Designing a minibinder for the D-alanyl carrier protein

A methionine stands out on one helix of the D-alanyl carrier protein from Streptococcus thermophilus, its flexible, nonpolar side chain flanked by valines and acidic residues. The starting design, a minibinder of 79 residues, gathers its second and third helices around it. All structures and binding outcomes described here are computed predictions, not measurements.

Target sequence: MDVKAEVIEIIDELFMEDVSDMMDEDLFDAGVLDSMGTVELIVELESRFDIRVPVSEFGRDDWNTANKIVEGVTELRNA

Starting binder sequence: SPEEALQRAVDILYNEQVKALGFTNLSERVEALIRFLAKQAIYEILDLRERGELNEKKLEAVLDRIVGIMERIVEKENQ

Backbone model:
């Protein structure tokens, strides 16, 4: 399973945005992601990758770009 | 305190939405996700108010989005 490709697909499915050329841009500043959208993203990430995202520790700065989301998913899958 | 007021608002919103949708016997994880969602929705409503953009239409849109996300959370848990 290609985590990067799946994350890009999830963001497109949820938010109608292709982030393949903006993997390091802040998704909140770009208007792709908002507060309630983070919940939608978490739910889909957990289902797609069979992981548990620690919501109490979901910090904007830790998950605010597509590349950071990929890194976080990869780390949670390998834990 | 402001933190206590937020927690009380989260509890009220959580309880009202769970009751309205008829969800019972929710897992601890599902409850945590729905409470987190309620908190994000309250932040969205407060942000709209601060920007002078809060009105009945925008409030209804936030509440409708809560319902949709809650249904997905419960649906994913049952899979």
């Amino acid at each position: 399973m290609d985590v990067k490709a799946e994350v890009i697909e999830i963001i497109d499915e949820l938010f109608m945005e292709d982030v393949s050329d903006m993997m390091d841009e802040d998704l909140f500043d770009a208007g792709v992601l908002d507060s309630m959208g983070t919940v939608e993203l978490i739910v889909e990430l957990e289902s797609r990758f069979d992981i548990r995202v620690p919501v109490s520790e979901f910090g904007r700065d830790d998950w605010n770009t597509a590349n950071k989301i990929v890194e976080g998913v990869t780390e949670l899958r390998n834990a | 305190s402001p933190e206590e007021a937020l927690q009380r608002a989260v509890d009220i919103l959580y309880n009202e939405q769970v009751k309205a949708l008829g969800f019972t016997n929710l897992s601890e994880r599902v409850e945590a996700l729905i409470r987190f969602l309620a908190k994000q929705a309250i932040y969205e409503i407060l942000d709209l108010r601060e920007r002078g953009e809060l009105n009945e239409k925008k409030l209804e849109a936030v509440l409708d989005r809560i319902v949709g996300i809650m249904e997905r959370i419960v649906e994913k848990e049952n899979q």

That methionine is the target's Met36. Each candidate below makes one substitution in the binder and is compared with the current lead, the best design up to that point.

Problem: Which direction does predicted binding move with R65W?

Solution: Sharply downward, so the starting design stays. Arg65, on the binder's third helix, forms salt bridges with target Asp34 and Glu40 and lies against Met36. Tryptophan brings a bulky, uncharged ring that may not fit here, but this candidate cannot be placed reliably on the target, so its contacts are unknown.

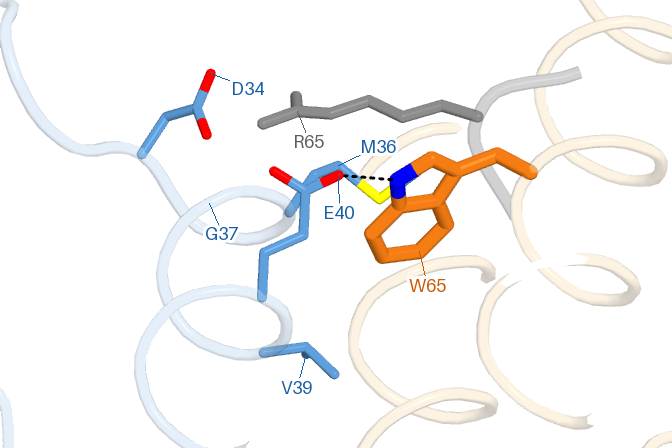
R65W, with the old side chain in gray, the new one in orange, and target residues including Asp34, Met36 and Glu40 in blue. The close-ups each come from a single predicted structure, whose polar contacts are dashed; some don't hold up in repeat predictions, and the text doesn't count them.

Problem: Relative to the current lead, is R72F predicted to bind more tightly or more loosely?

Solution: Slightly more tightly, and it becomes the current lead. This third-helix position trades a salt bridge with target Glu44 for packing against Glu40 and Val43. Binder Leu33 also reaches Val43, though some other contacts lapse. Covering this partly nonpolar surface seems worth a little more than the charge pair.

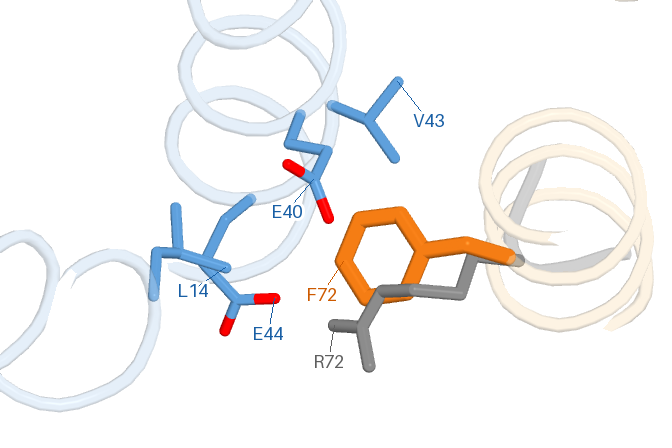
R72F beside target Leu14, Glu40, Val43 and Glu44.

Problem: Is F36L expected to improve, impair or maintain binding?

Solution: It likely maintains binding, and is not adopted. On the binder's second helix, leucine meets target Val39 and Val55 just as phenylalanine does. In this design, the smaller hydrophobic side chain appears to cover the two valines adequately.

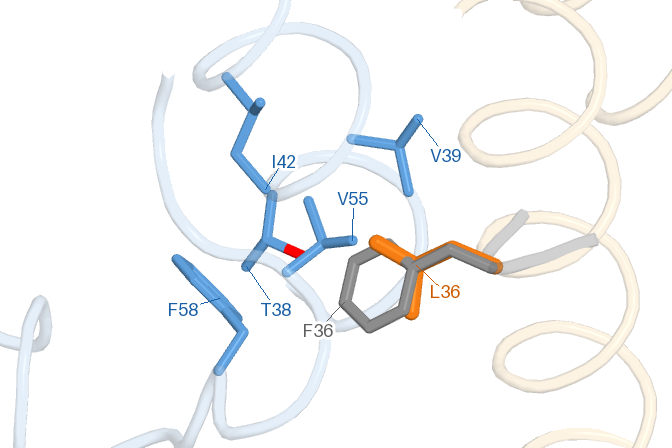
F36L among target Val39, Ile42, Val55 and Phe58.

Problem: Is the E77K candidate a stronger predicted binder than the current lead?

Solution: Yes, stronger, and it is carried forward. Glu77, at the end of the binder's third helix, has no lasting contact with the target, whereas lysine forms a salt bridge with target Glu46. Reversing the charge probably gives that acidic residue a useful extra partner.

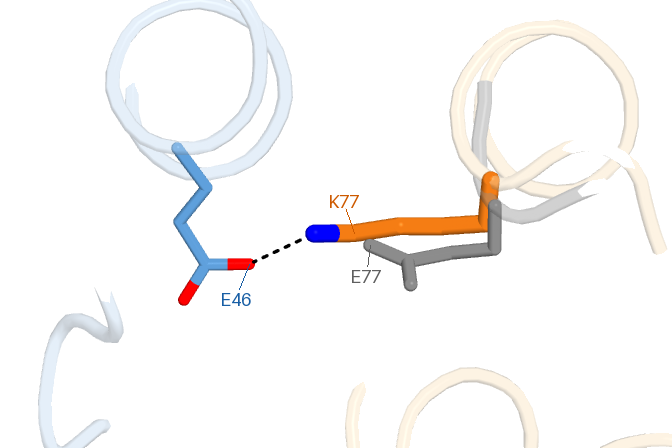
E77K with target Glu46.

Problem: In the computational model, does K76Y tighten or loosen the complex?

Solution: It loosens the complex, so lysine stays. On the binder's third helix, Lys76 rests on target Val43 and pairs with Glu44. Tyrosine keeps the Val43 contact and hydrogen bonds to the side chain and backbone of target Ser47. These gains apparently cannot repay the loss of the salt bridge and of packing by binder Leu33, Val62 and Phe72.

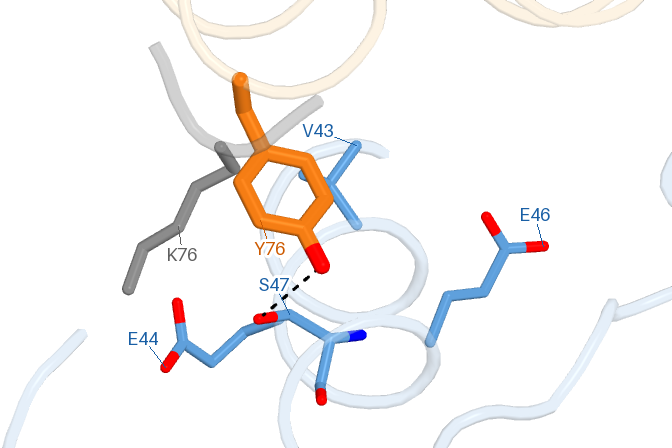
K76Y near target Val43, Glu44 and Ser47.

Problem: Tighter or looser predicted binding after Q40N?

Solution: Neither, really, and glutamine remains. Gln40, on the binder's second helix, touches target Ser35 and Met36. The shorter asparagine gives up Met36 but hydrogen bonds to the backbone of Ser35, in what looks like an even exchange.

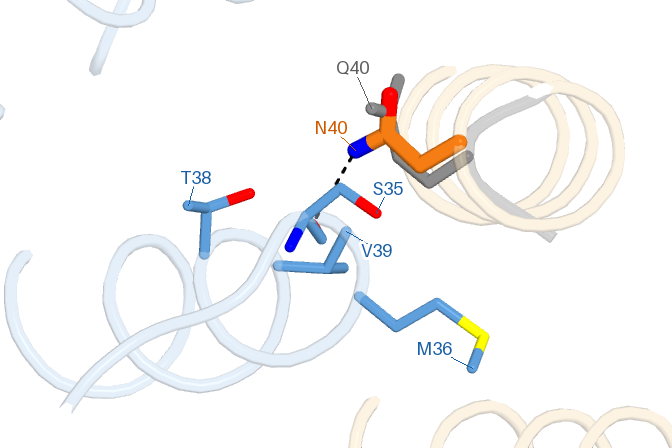
Q40N beside target Ser35, Met36, Thr38 and Val39.

Problem: Which way does modelled binding move with Q40M?

Solution: Nowhere; it stays flat, and the current lead stands. Methionine lies against the same target residues as glutamine, Ser35 and Met36. Since a nonpolar side chain serves as well as either amide, polarity seems to matter little at this position.

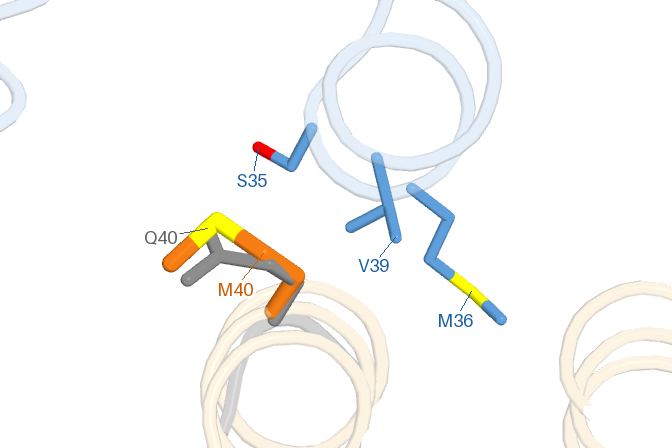
Q40M with target Ser35, Met36 and Val39.

Problem: Compared with the current lead, is N78G a tighter or a looser binder in the model?

Solution: Tighter, and it takes over as the current lead. Position 78 lies in the binder's tail, where neither asparagine nor glycine keeps contact with the target. Its neighbour Lys77 now nestles against target Glu46 as well as pairing with its charge. Glycine may let the helix end settle differently, though the evidence is indirect.

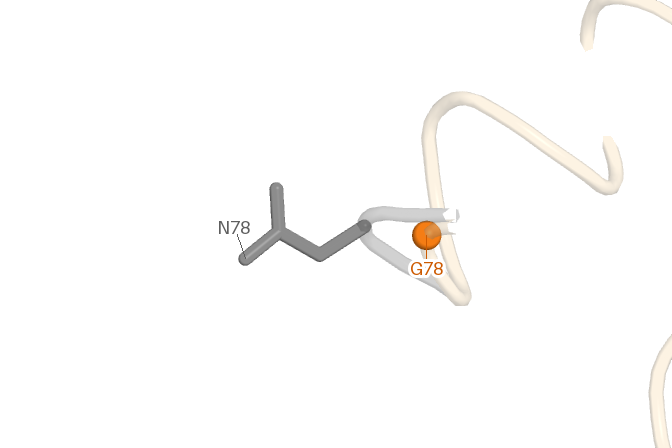
N78G, with no target residue close enough to draw.

Problem: Should we expect R65V to improve, impair or maintain binding?

Solution: It likely impairs binding slightly, so arginine is kept. Valine still touches target Met36 but cannot form the salt bridge with Asp34, and binder Ala41 slips off Met36. The small penalty suggests that the charge helps modestly, and that tryptophan's much larger penalty owes more to bulk.

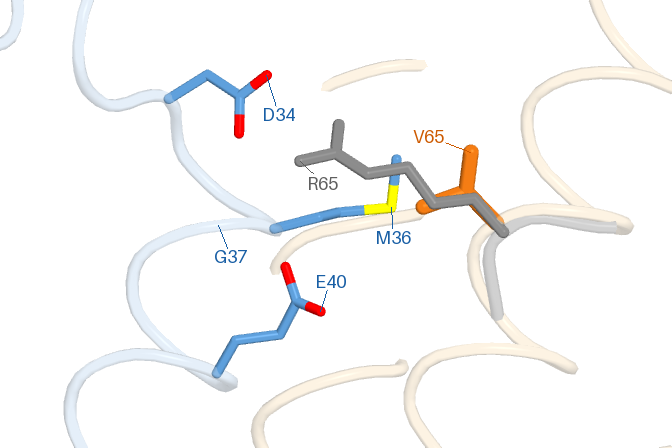
R65V near target Asp34, Met36 and Glu40.

Problem: Is I66M predicted to bind more strongly than the current lead?

Solution: Yes, slightly, and the substitution is kept. At this third-helix position, isoleucine and methionine both merely graze target Met36. The only other change is a lost contact between binder Phe36 and target Ile42, so the contacts do not explain the gain.

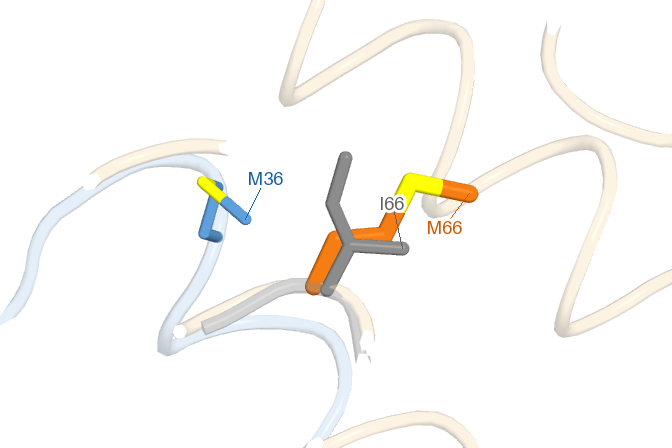
I66M with target Met36.

Problem: Does R29Y tighten or loosen the modelled complex?

Solution: It loosens the complex and is set aside. Arg29, on the binder's second helix, forms a salt bridge with target Glu46 and a hydrogen bond to the backbone of Val53, while lying against the similarly charged Arg52. Tyrosine avoids that repulsion and keeps the backbone bond, but offers Glu46 a neutral hydrogen bond. The charge pair seems to be worth more.

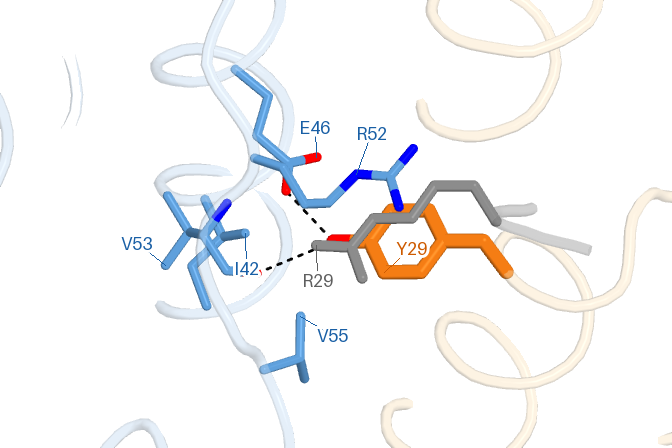
R29Y among target Glu46, Arg52, Val53 and Val55.

Problem: In which direction does I69R move computed binding?

Solution: Far downward, so isoleucine stays. From the binder's third helix, Ile69 presses on target Met36, Val39 and Glu40 at the heart of the interface. Arginine retains these contacts and adds salt bridges with Asp34 and Glu40, yet binder Phe36 and Leu37 lose target Val39, and binder Ala41 loses Met36. A long, charged side chain probably disrupts the hydrophobic core at a cost that salt bridges cannot cover.

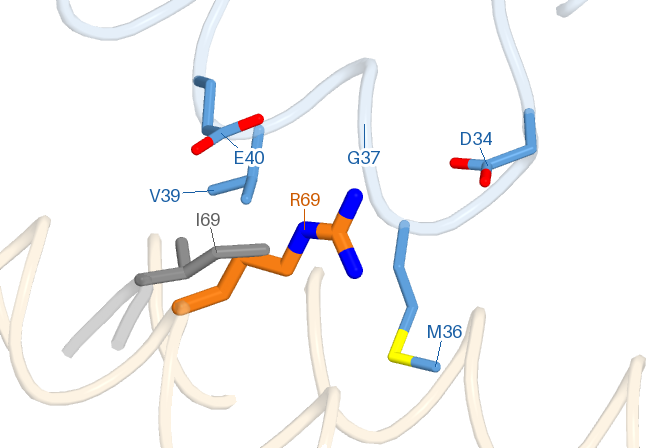
I69R amid target Asp34, Met36, Val39 and Glu40.

Problem: Relative to the current lead, is F36V a tighter or a looser predicted binder?

Solution: Looser, and it is dropped. Valine touches target Val55 and Phe58 but, unlike phenylalanine, misses Val39, which also loses its contact with binder Ile69. The short side chain seems unable to span this hydrophobic patch.

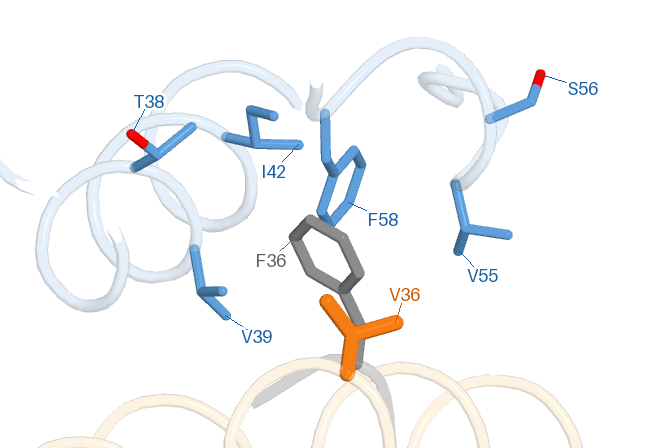
F36V near target Val39, Ile42, Val55 and Phe58.

Problem: Is F36I predicted to improve, impair or maintain binding?

Solution: It likely impairs binding, leaving the current lead in place. Isoleucine behaves like valine, reaching target Val55 and Phe58 while both it and binder Ile69 lose Val39. One extra carbon apparently cannot replace the reach and breadth of the ring.

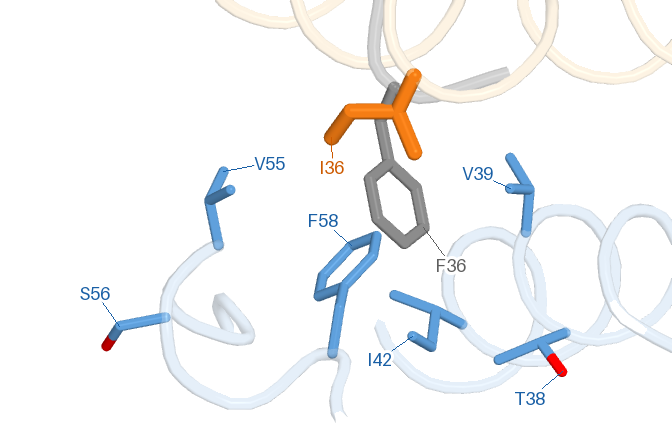
F36I beside target Val39, Ile42, Val55 and Phe58.

Problem: Does the model make F72I a stronger binder than the current lead?

Solution: No, weaker, so phenylalanine remains. Its ring sits against target Glu40 and Val43, which isoleucine only brushes, and binder Leu33 loses Val43 too. Being hydrophobic is probably not enough here unless the side chain also fills the gap.

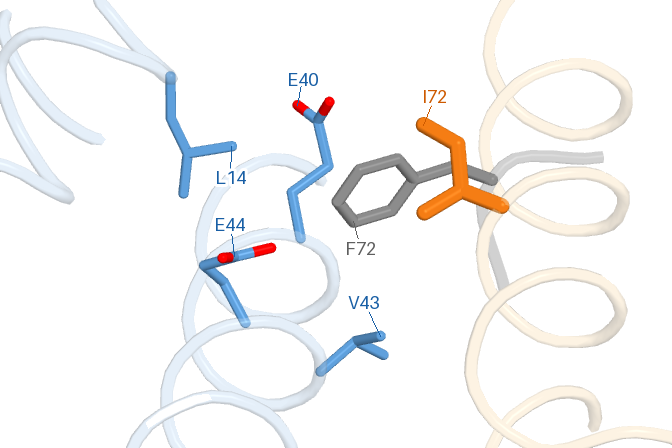
F72I with target Leu14, Glu40, Val43 and Glu44.

Problem: In the model, does R29N tighten or loosen the complex?

Solution: It loosens the complex and is not kept. Asparagine hydrogen bonds to target Arg52 but gives up both the Glu46 salt bridge and the bond to the Val53 backbone. Together with tyrosine, it suggests that this position benefits from a positive charge on a long side chain.

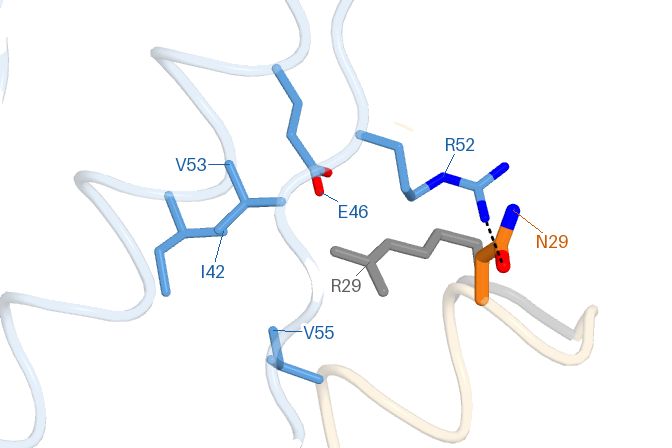
R29N near target Glu46, Arg52 and Val53.

Problem: Tighter or looser predicted binding after F36L, this time made in the current lead?

Solution: Looser, so phenylalanine stays. Leucine still meets target Val39 and Val55, but binder Val62 leaves target Met36, and the binder's own Glu44 comes close to the similarly charged target Asp34. The same substitution is neutral before E77K/N78G/I66M, so its effect seems to depend on the surrounding design; its own contacts do not explain the difference.

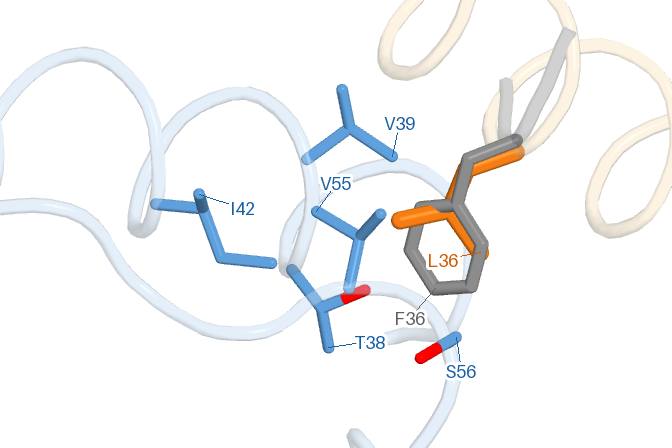
F36L with target Thr38, Val39, Ile42 and Val55.

Problem: Which direction does predicted binding take with R65K?

Solution: It stays flat, and arginine is retained. Lysine reproduces both the salt bridge with target Asp34 and the contact with Met36. Either slender, positively charged side chain appears to suit this boundary between acidic and nonpolar surface.

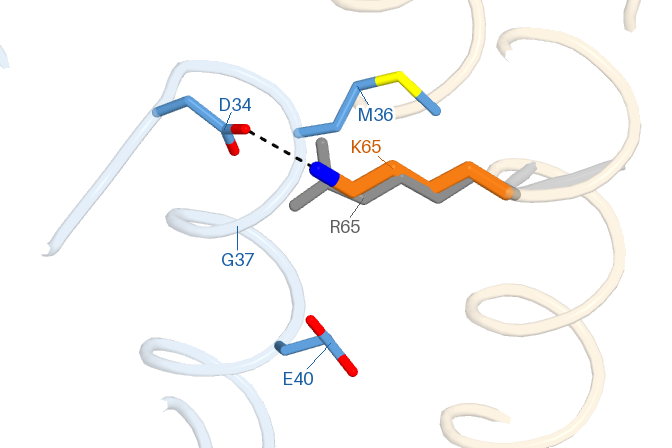
R65K beside target Asp34, Met36 and Glu40.

The best design overall carries I66M/R72F/E77K/N78G. It is predicted to bind far better than the starting design, and its interface is modelled with confidence.

Final binder sequence: SPEEALQRAVDILYNEQVKALGFTNLSERVEALIRFLAKQAIYEILDLRERGELNEKKLEAVLDRMVGIMEFIVEKKGQ

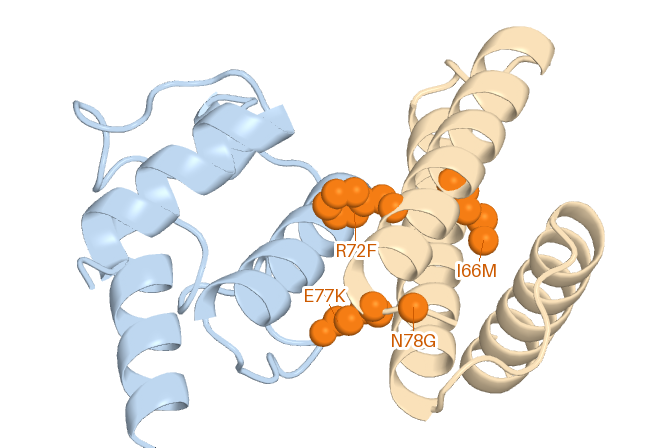
The whole final complex, with the target in pale blue, the binder in pale orange, and the side chains that differ from the start as orange spheres.

What does this target want from a binder? The predictions favor a hydrophobic core over target Met36, Val39, Val43 and Val55. Binder Ile69 sits at its centre, with Phe36 and Phe72 supplying broad rings, supported by Leu33, Leu37, Ala41, Val62 and Ile73. Around that core they favor long, positive side chains facing the target's acids: Arg29 and Lys77 toward Glu46, Lys76 toward Glu44, and arginine or lysine at position 65 toward Asp34. Binder position 40 accepts glutamine, asparagine or methionine, while Gly78 and, slightly, Met66 are preferred for less clear reasons.

The predictions argue most strongly against arginine at binder position 69 and tryptophan at 65. They also discourage replacing the rings at 36 and 72 with smaller aliphatic side chains, or trading the salt bridges at 29 and 76 for neutral hydrogen bonds.